The target is CST complex subunit STN1 from flowering plants (Mesangiospermae).

Target sequence: MDASRYAHVKLLAADFLSLAVSSSAHPTISRHGRPIYRAEFVGIVVSRDHRPKLLRFLVDDGSGCVPCVLWLNHDLPSKSSAFASGDDLAASAARDHAGKVHLGVLVRVRGRVTVFRGELQITVKDVLVERDPNAEILHWLQCVKLARDCYDLPLAAAAAWRP

Starting binder: QRRRDILRKFLRLLYNFLYNGTYDVPEDLFPDFQKINVKKPPSEETQRSFKEIKELLPELLKGMGEKGGKFLEFFYYFFYYTFYYFQ

Backbone model:
């Protein structure tokens, strides 16, 4: 049960943008009643906005655009940490991922599903450059399979693909 | 770039077929084969992902009868020309 919160659900941008957001004080983001905490996307970077504390970018997978935020302020509001392993690793990882986000690059993005100012976005954990041109279609097929088998059950739509 | 545009049109067809049960093949989906002048073998990573696609797609089309079979033939033709001839 709790382990499912850490698994990244493969989604198409259209399905991500259609996720339900509850109107409670602690909004739950769900697909057909199933909570979605972390997601994974494959697509092209089509916009990039570098700000002092974060990098915003859009990933276009052909079905839509996913707003992504990569935080760059791991130096903590407090000064440098004597913890060489913790904050240094996070800051280094953030810089490495930010260096991969360029216009027109095919990337794989994983992160938390969050809502900011009423808009769905991904708070990025990692970014990988996808060098395999098949990665896009494979991701699409995996998204469709997961939707039918795991995340939309028991759905009439999933049953409809069995004529 | 051109390959990516063609791939995006194919993915829209795939999405429509899998979710709506219909698709219309655009007239400009297939590339101009007269521009294919270099053949290169795909990388090992691309060969593996292509094999994975070939295993997964028929499973998704299972139970769709003749339409599924025709789409699968179209897919193999499309992928052969976009990923083996446009590299």
């Amino acid at each position: 049960m709790d382990a499912s919160r850490y698994a990244h659900v493969k989604l198409l941008a259209a399905d991500f943008l259609s996720l339900a957001v509850s109107s409670s004080a602690h909004p739950t983001i769900s697909r057909h009643g199933r909570p979605i905490y972390r997601a994974e996307f494959v697509g092209i970077v089509v916009s990039r906005d570098h700000r002092p504390k974060l990098l915003r970018f859009l990933v276009d997978d052909g079905s839509g655009c996913v707003p992504c935020v990569l935080w760059l302020n791991h130096d903590l509001p407090s000064k440098s940490s004597a913890f060489a392993s913790g904050d240094d690793l996070a800051a280094s990882a953030a810089r490495d991922h930010a260096g991969k986000v360029h216009l027109g690059v095919l990337v794989r993005v994983r992160g938390r599903v969050t809502v900011f100012r009423g808009e769905l976005q991904i708070t990025v954990k990692d970014v990988l450059v996808e060098r395999d041109p098949n990665a896009e279609i494979l991701h699409w097929l995996q998204c469709v399979k997961l939707a039918r088998d795991c995340y939309d059950l028991p759905l009439a739509a999933a049953a409809a693909w069995r004529p | 770039q051109r390959r990516r545009d063609i791939l995006r049109k194919f993915l829209r067809l795939l999405y429509n077929f899998l979710y709506n049960g219909t698709y219309d093949v655009p007239e400009d989906l297939f590339p101009d084969f007269q521009k294919i002048n270099v053949k290169k073998p795909p990388s090992e990573e691309t060969q593996r992902s292509f094999k994975e696609i070939k295993e997964l797609l028929p499973e998704l089309l299972k139970g769709m009868g003749e339409k599924g079979g025709k789409f699968l033939e179209f897919f193999y033709y499309f992928f052969y020309y976009t990923f083996y001839y446009f590299q």

Every structure and binding outcome described here is a computed prediction, and none has been measured in an experiment.

What does L56W do to the starting design, which serves as the first reference? In the binder's second helix, L56 rests against target L141 and K145.

Prediction: A large loss. The variant cannot be placed on the target with confidence, so there are no new contacts to interpret. Tryptophan may be too bulky for the space that leucine fills.

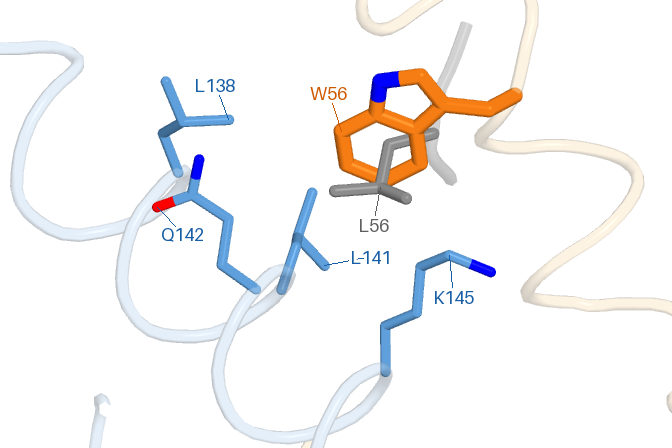
L56W laid onto the earlier design's pose, with the old side chain in gray, the new one in orange and target L138, L141, Q142 and K145 in blue. These views use one predicted model apiece and draw its polar contacts as dashes; the text goes by what most predictions agree on, which may be fewer bonds.

How does R8H/L11D/F79A fare? In the binder's first helix, R8 forms salt bridges with target D60 and E136, hydrogen-bonds to the D60 backbone and touches D61 and G62. Binder L11 lies against target I137 and W140, and F79, in the third helix, meets target N134.

Prediction: This variant is a loss, with no reliable binding position. Putting aspartate against a hydrophobic patch and removing arginine's charge are both plausible causes, but their effects cannot be separated here.

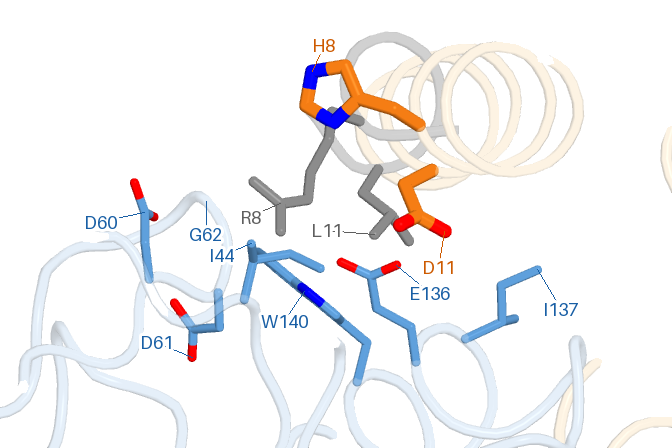
R8H and L11D, with target D60, E136, I137 and W140 among the residues shown.

What happens with S49Y? Binder S49, in the second helix, hydrogen-bonds to target D132 and N134.

Prediction: Little changes, and the reference stays. Y49 hydrogen-bonds to target E130 and lies along D132, N134, A135 and L138, while binder E45 and T46 lose some contact. The new interactions may roughly repay the lost ones.

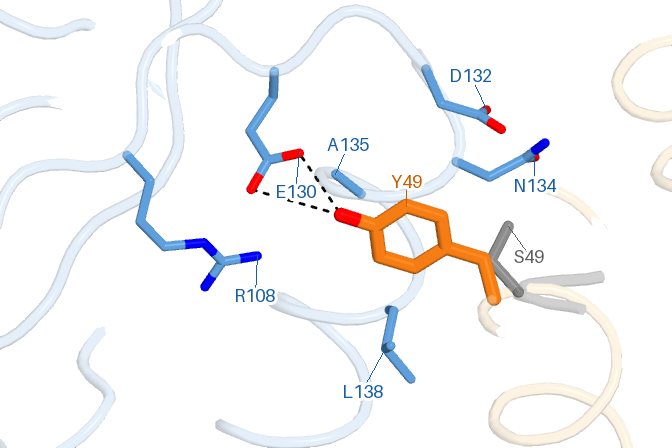
S49Y beside target E130, D132, N134, A135 and L138.

What is the effect of I53S? Binder I53, also in the second helix, sits among target N134, I137, L138 and L141.

Prediction: A gain, and this variant becomes the reference. S53 gives up the hydrophobic contacts and hydrogen-bonds to target N134, while a backbone hydrogen bond with N134 shifts from binder T46 to S49. A small polar side chain may suit the asparagine better and let the helix settle against the target.

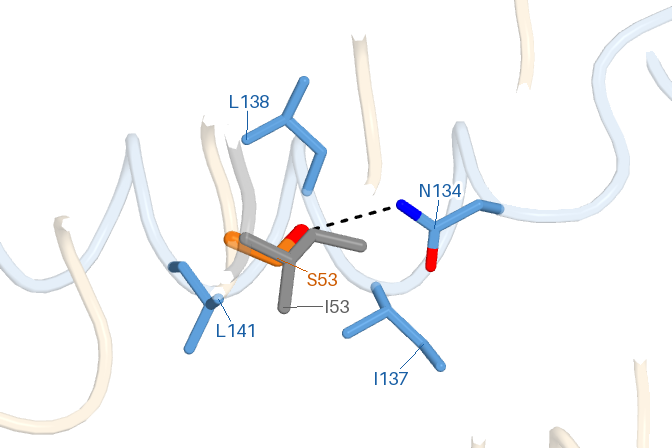
I53S with target N134, I137, L138 and L141.

With S53 in place, how does R8H/F79A compare? Binder R8 still pairs with target D60 and E136, and binder F79 touches target N134.

Prediction: The pair brings a loss. H8 hydrogen-bonds to target E136 and touches D60 and G62, but the salt bridges are gone, and A79 makes no lasting contact. Histidine is mostly uncharged at neutral pH, so lost charge pairing is a likely cause, although neither substitution is isolated.

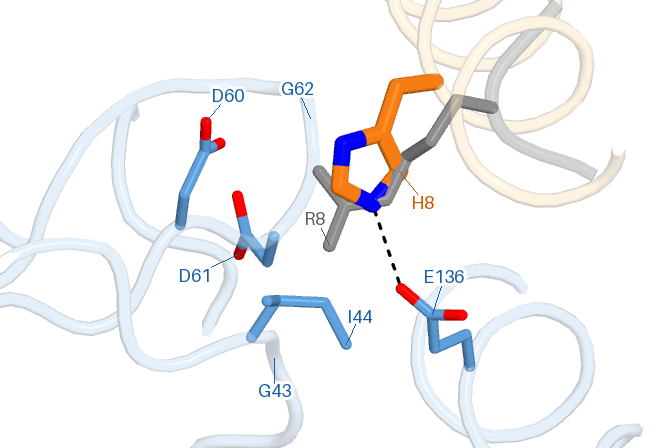
R8H near target I44, D60, D61, G62 and E136.

What follows from R3A/L11R/L57R? In the binder's first helix, R3 touches target P133, and L11 meets target E136, I137 and W140. In its second, L57 leans on target L141.

Prediction: The loss is large, and no dependable arrangement of the complex emerges. Both leucines face largely hydrophobic surface, where burying charged arginines would probably be costly. Removing R3 could also contribute.

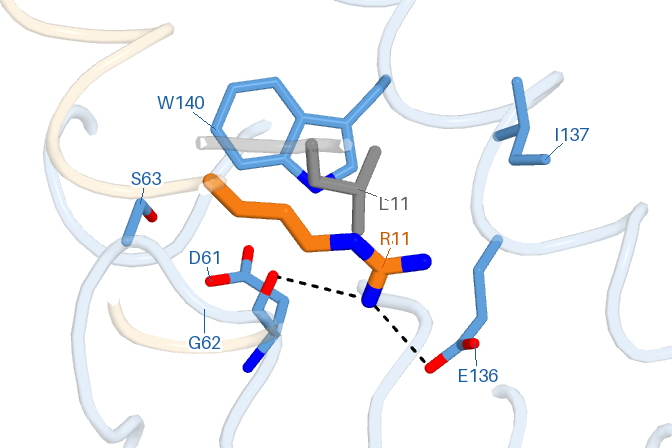
L11R with nearby target residues, including E136, I137 and W140.

Where does R8H/L56I/F83L stand? Binder R8 bridges target D60 and E136, binder L56 contacts target L141, Q142 and K145, and F83, in the binder's third helix, covers target P133 and N134.

Prediction: It comes out as a loss. I56 keeps the leucine's partners, but H8 lacks the salt bridges and L83 has no persistent contact. Binder F10 and L11 also slip off target I137, suggesting that the combination loosens the first helix's fit.

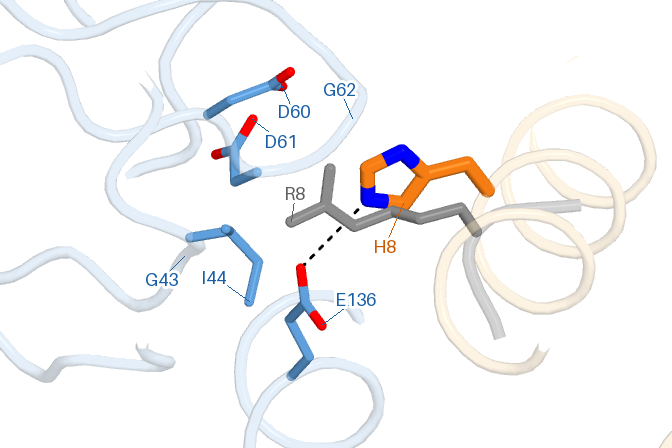
R8H among target G43, I44, D60, D61, G62 and E136.

What does F50L do? Binder F50, in the second helix, only grazes target N134.

Prediction: The result is about level, so the reference is retained. L50 makes fuller contact with target N134, while binder L7 leaves target P133 and binder L57 leaves target L141. These small shifts may cancel.

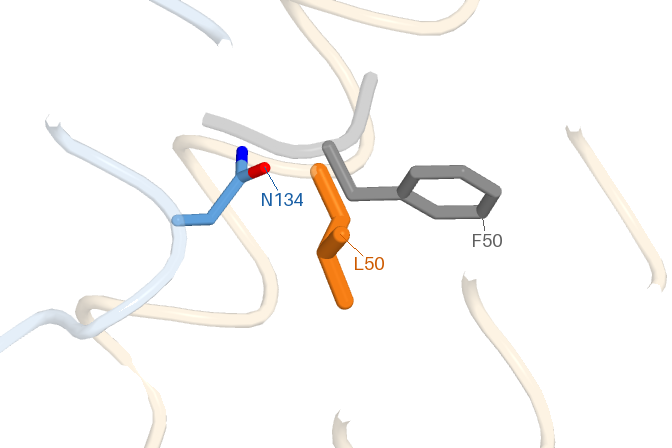
F50L next to target N134.

How does the design respond to L7I? In the first helix, binder L7 sits against target P133 and I137.

Prediction: The substitution yields a gain and joins S53 in the reference. I7 keeps the same partners, and binder F83 now reaches target I137 as well. Isoleucine branches closer to the backbone than leucine, a shape that may let this hydrophobic cluster fit more snugly.

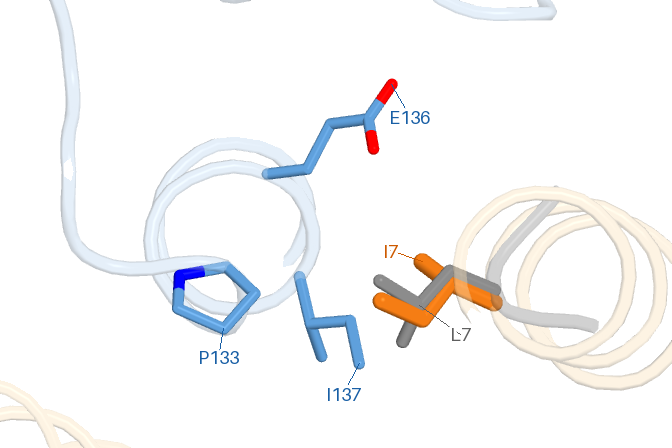
L7I with target P133, E136 and I137.

What comes of F10I/Y19G? Both positions are in the binder's first helix, where F10 contacts target I137 and Y19 just brushes target V144.

Prediction: A loss follows. Neither new residue holds a target contact, although binder F75 now meets target I137. Isoleucine may lack the reach of the aromatic ring, and glycine tends to destabilize helices, so either could be responsible.

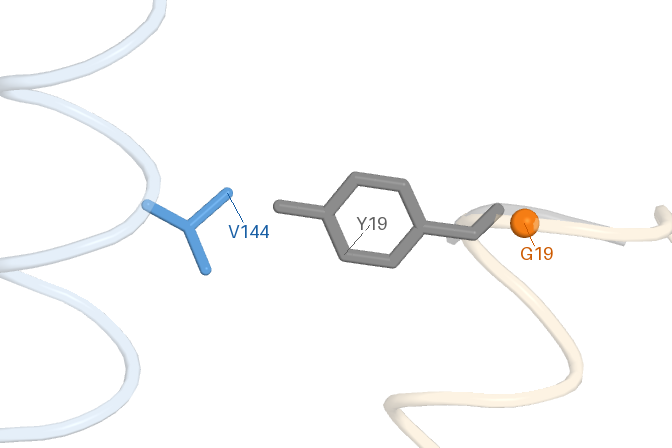
Y19G beside target V144.

What does R8H do by itself? Binder R8 makes salt bridges to target D60 and E136, hydrogen-bonds to the D60 backbone and lies over D61 and G62.

Prediction: On its own, it produces a loss. H8 touches target G62 and hydrogen-bonds to E136 but no longer engages D60. With the substitution isolated, it is reasonable to infer that this acidic site favors arginine's length and positive charge.

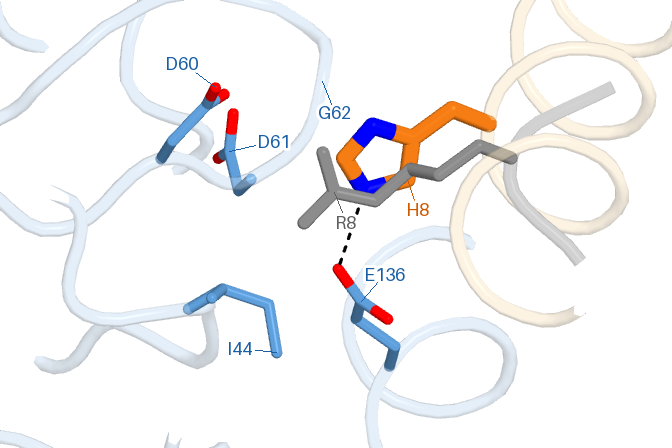
R8H facing target I44, D60, D61, G62 and E136.

How does F50L/Y77E/F86Y turn out? Binder F50 skims target N134, while Y77 in the third helix and F86 in the binder's tail have no consistent target partner.

Prediction: This is a gain, and all three substitutions enter the reference. L50 settles against target N134, while E77 and Y86 stay out of the interface. Elsewhere, binder Y15, Y19 and F79 pick up target W161, A158 and I137, respectively. F50L alone is neutral on an earlier reference, so the other substitutions may act indirectly, but the contacts do not show which matters.

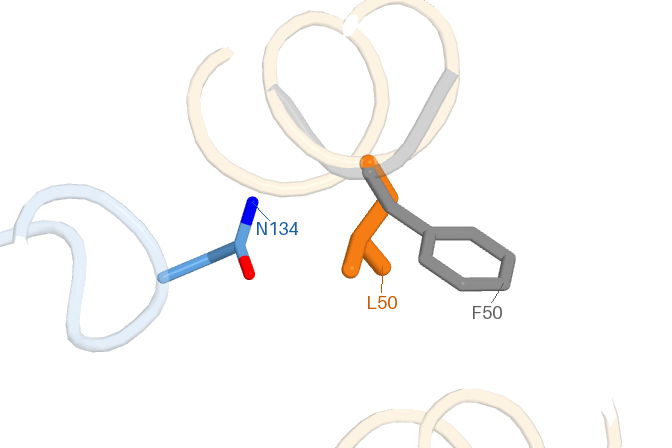
F50L alongside target N134.

What does R8H do in this updated reference? Binder R8 retains its salt bridges to target D60 and E136, its bond to the D60 backbone and its contact with D61.

Prediction: Again a loss. H8 rests on target I44 and hydrogen-bonds to E136, which apparently cannot replace the charge pairing.

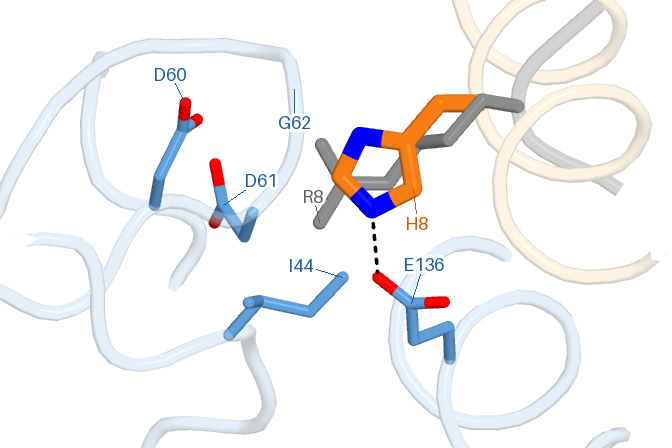
R8H with target I44, D60, D61, G62 and E136.

And what of R4Q? Binder R4, a helical turn before R8, touches target I44 and hydrogen-bonds to the backbone of target G104.

Prediction: There is no appreciable change, and R4 stays. Q4 keeps the contact with target I44 and hydrogen-bonds to E136 instead. One polar link seems to replace another, suggesting that a positive charge is not essential here.

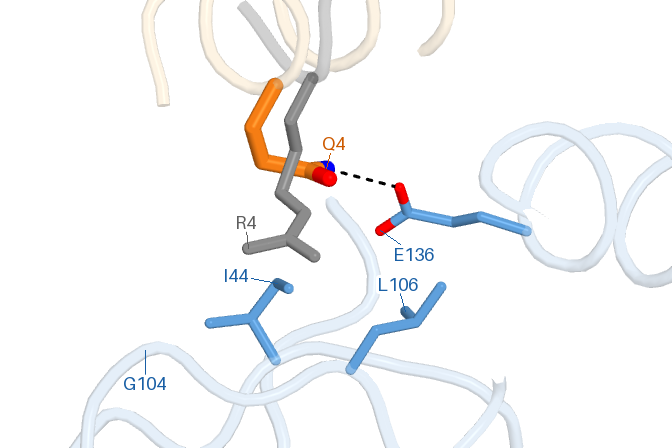
R4Q among target I44, G104, L106 and E136.

How does R8H/L72A compare with the reference? Binder R8 pairs with target D60 and E136, whereas L72, in the binder's third helix, has no regular contact with the target.

Prediction: The variant registers a loss. H8 touches target D60 and G62 and hydrogen-bonds to E136, and A72 remains off the interface. The missing salt bridges are probably explanation enough, leaving the effect of L72A unknown.

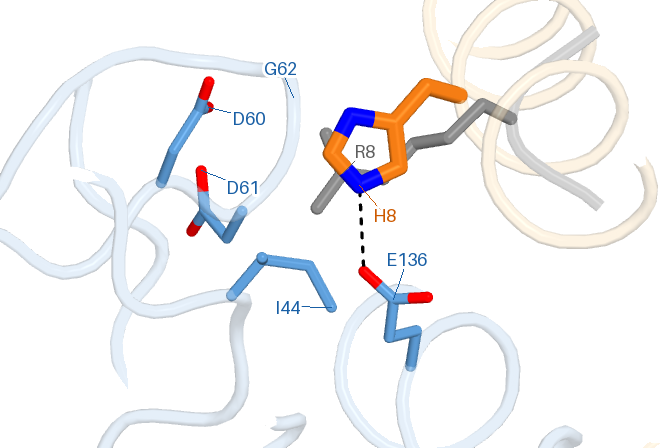
R8H close to target I44, D60, D61, G62 and E136.

What results from I7V/Y19M/T46Y? In the binder's first helix, I7 meets target P133 and I137, and Y19 touches target A158. In its second, T46 hydrogen-bonds to target D132.

Prediction: Together they cause a large loss. V7 only grazes target E136 and I137, M19 finds no stable partner, and Y46 brushes target D132 and N134 without the hydrogen bond. Looser packing and the lost polar link may both count, in unknown proportions.

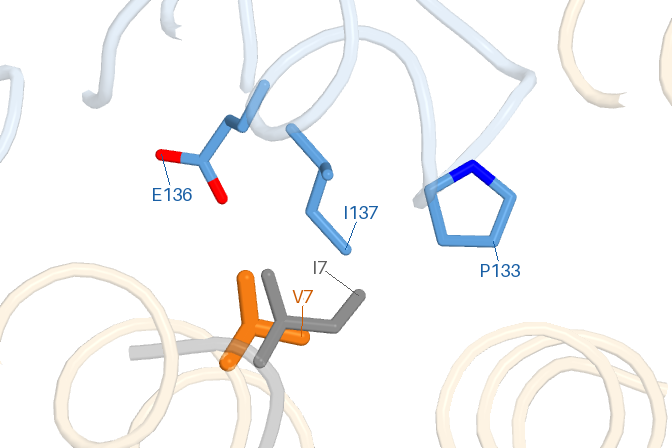
I7V beside target P133, E136 and I137.

What difference does F10W make? The ring of binder F10 lies against target I137.

Prediction: The outcome is a loss. W10 still contacts target I137, while binder Y15 loses target W161. The larger ring might nudge the first helix, but the contacts offer no clear explanation.

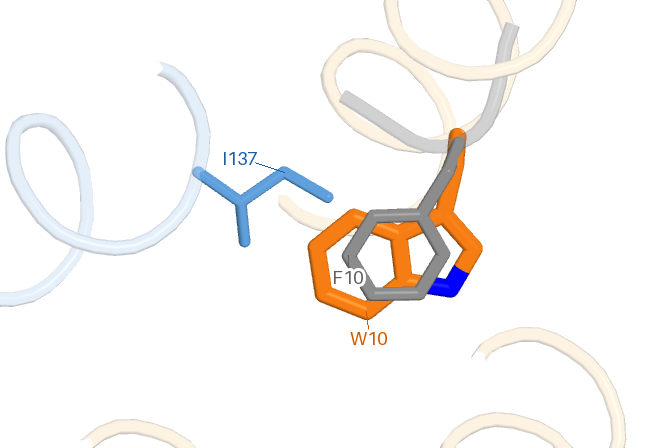
F10W next to target I137.

How does K9A/F79A fare? Binder K9, in the first helix, has no sustained target contact, and F79, in the third, now rests on target I137.

Prediction: The pair gives a gain and is carried into the reference. Neither alanine engages the target, but binder L57 regains target L141 as binder Y19 leaves target A158. Alanine's preference for helices or the space freed by removing the ring might help, though neither substitution is tested alone. The earlier losses involving F79A also carry R8H, which may account for them.

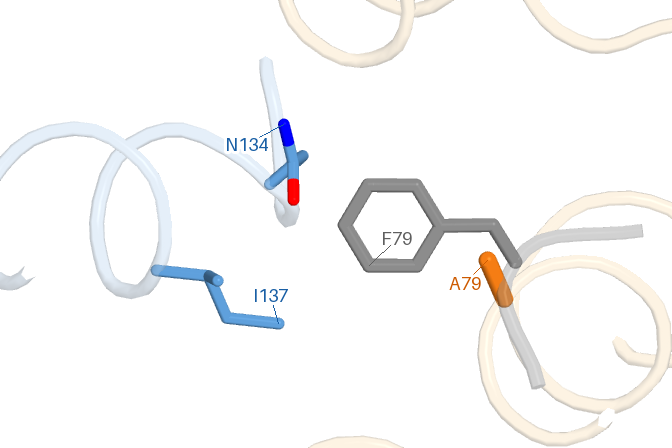
F79A with target N134 and I137.

The best design overall carries L7I/K9A/F50L/I53S/Y77E/F79A/F86Y. It shows a large predicted gain over the start, and its interface is modelled with confidence.

Final binder: QRRRDIIRAFLRLLYNFLYNGTYDVPEDLFPDFQKINVKKPPSEETQRSLKESKELLPELLKGMGEKGGKFLEFFYEFAYYTFYYYQ

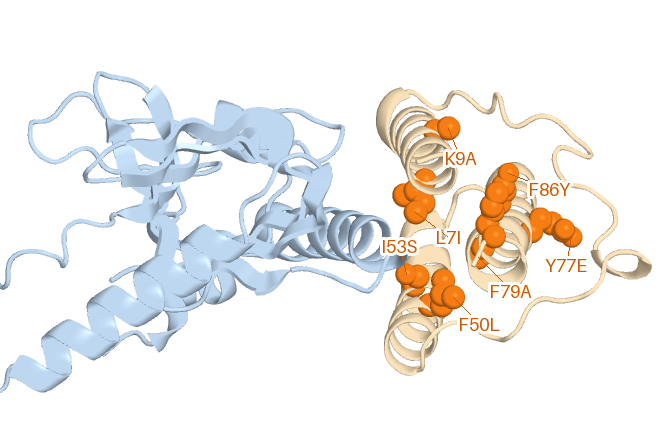
The whole final complex, with the target in pale blue, the binder in pale orange and the side chains that differ from the start as orange spheres.

On the binder's first helix, the predictions favor arginine at position 8, paired with target D60 and E136, beside hydrophobic I7, F10 and L11. With binder F78 and F83, these hydrophobic residues cover the target patch formed by P133, I137 and W140. Binder position 4 accepts either arginine or glutamine.

On the second helix, they favor small hydrogen-bonding side chains, T46, S49 and S53, facing target D132 and N134, although tyrosine is tolerated at 49. Farther along, binder L56, L57 and L60 supply hydrophobic contact around target L141.

The clearest choices to avoid, each a predicted loss on its own, are histidine at binder position 8 and tryptophan at 10 or 56. Less directly, the combined variants argue against charge at 11 or 57, smaller side chains at 7, 10 or 83, and a bulky ring at 46.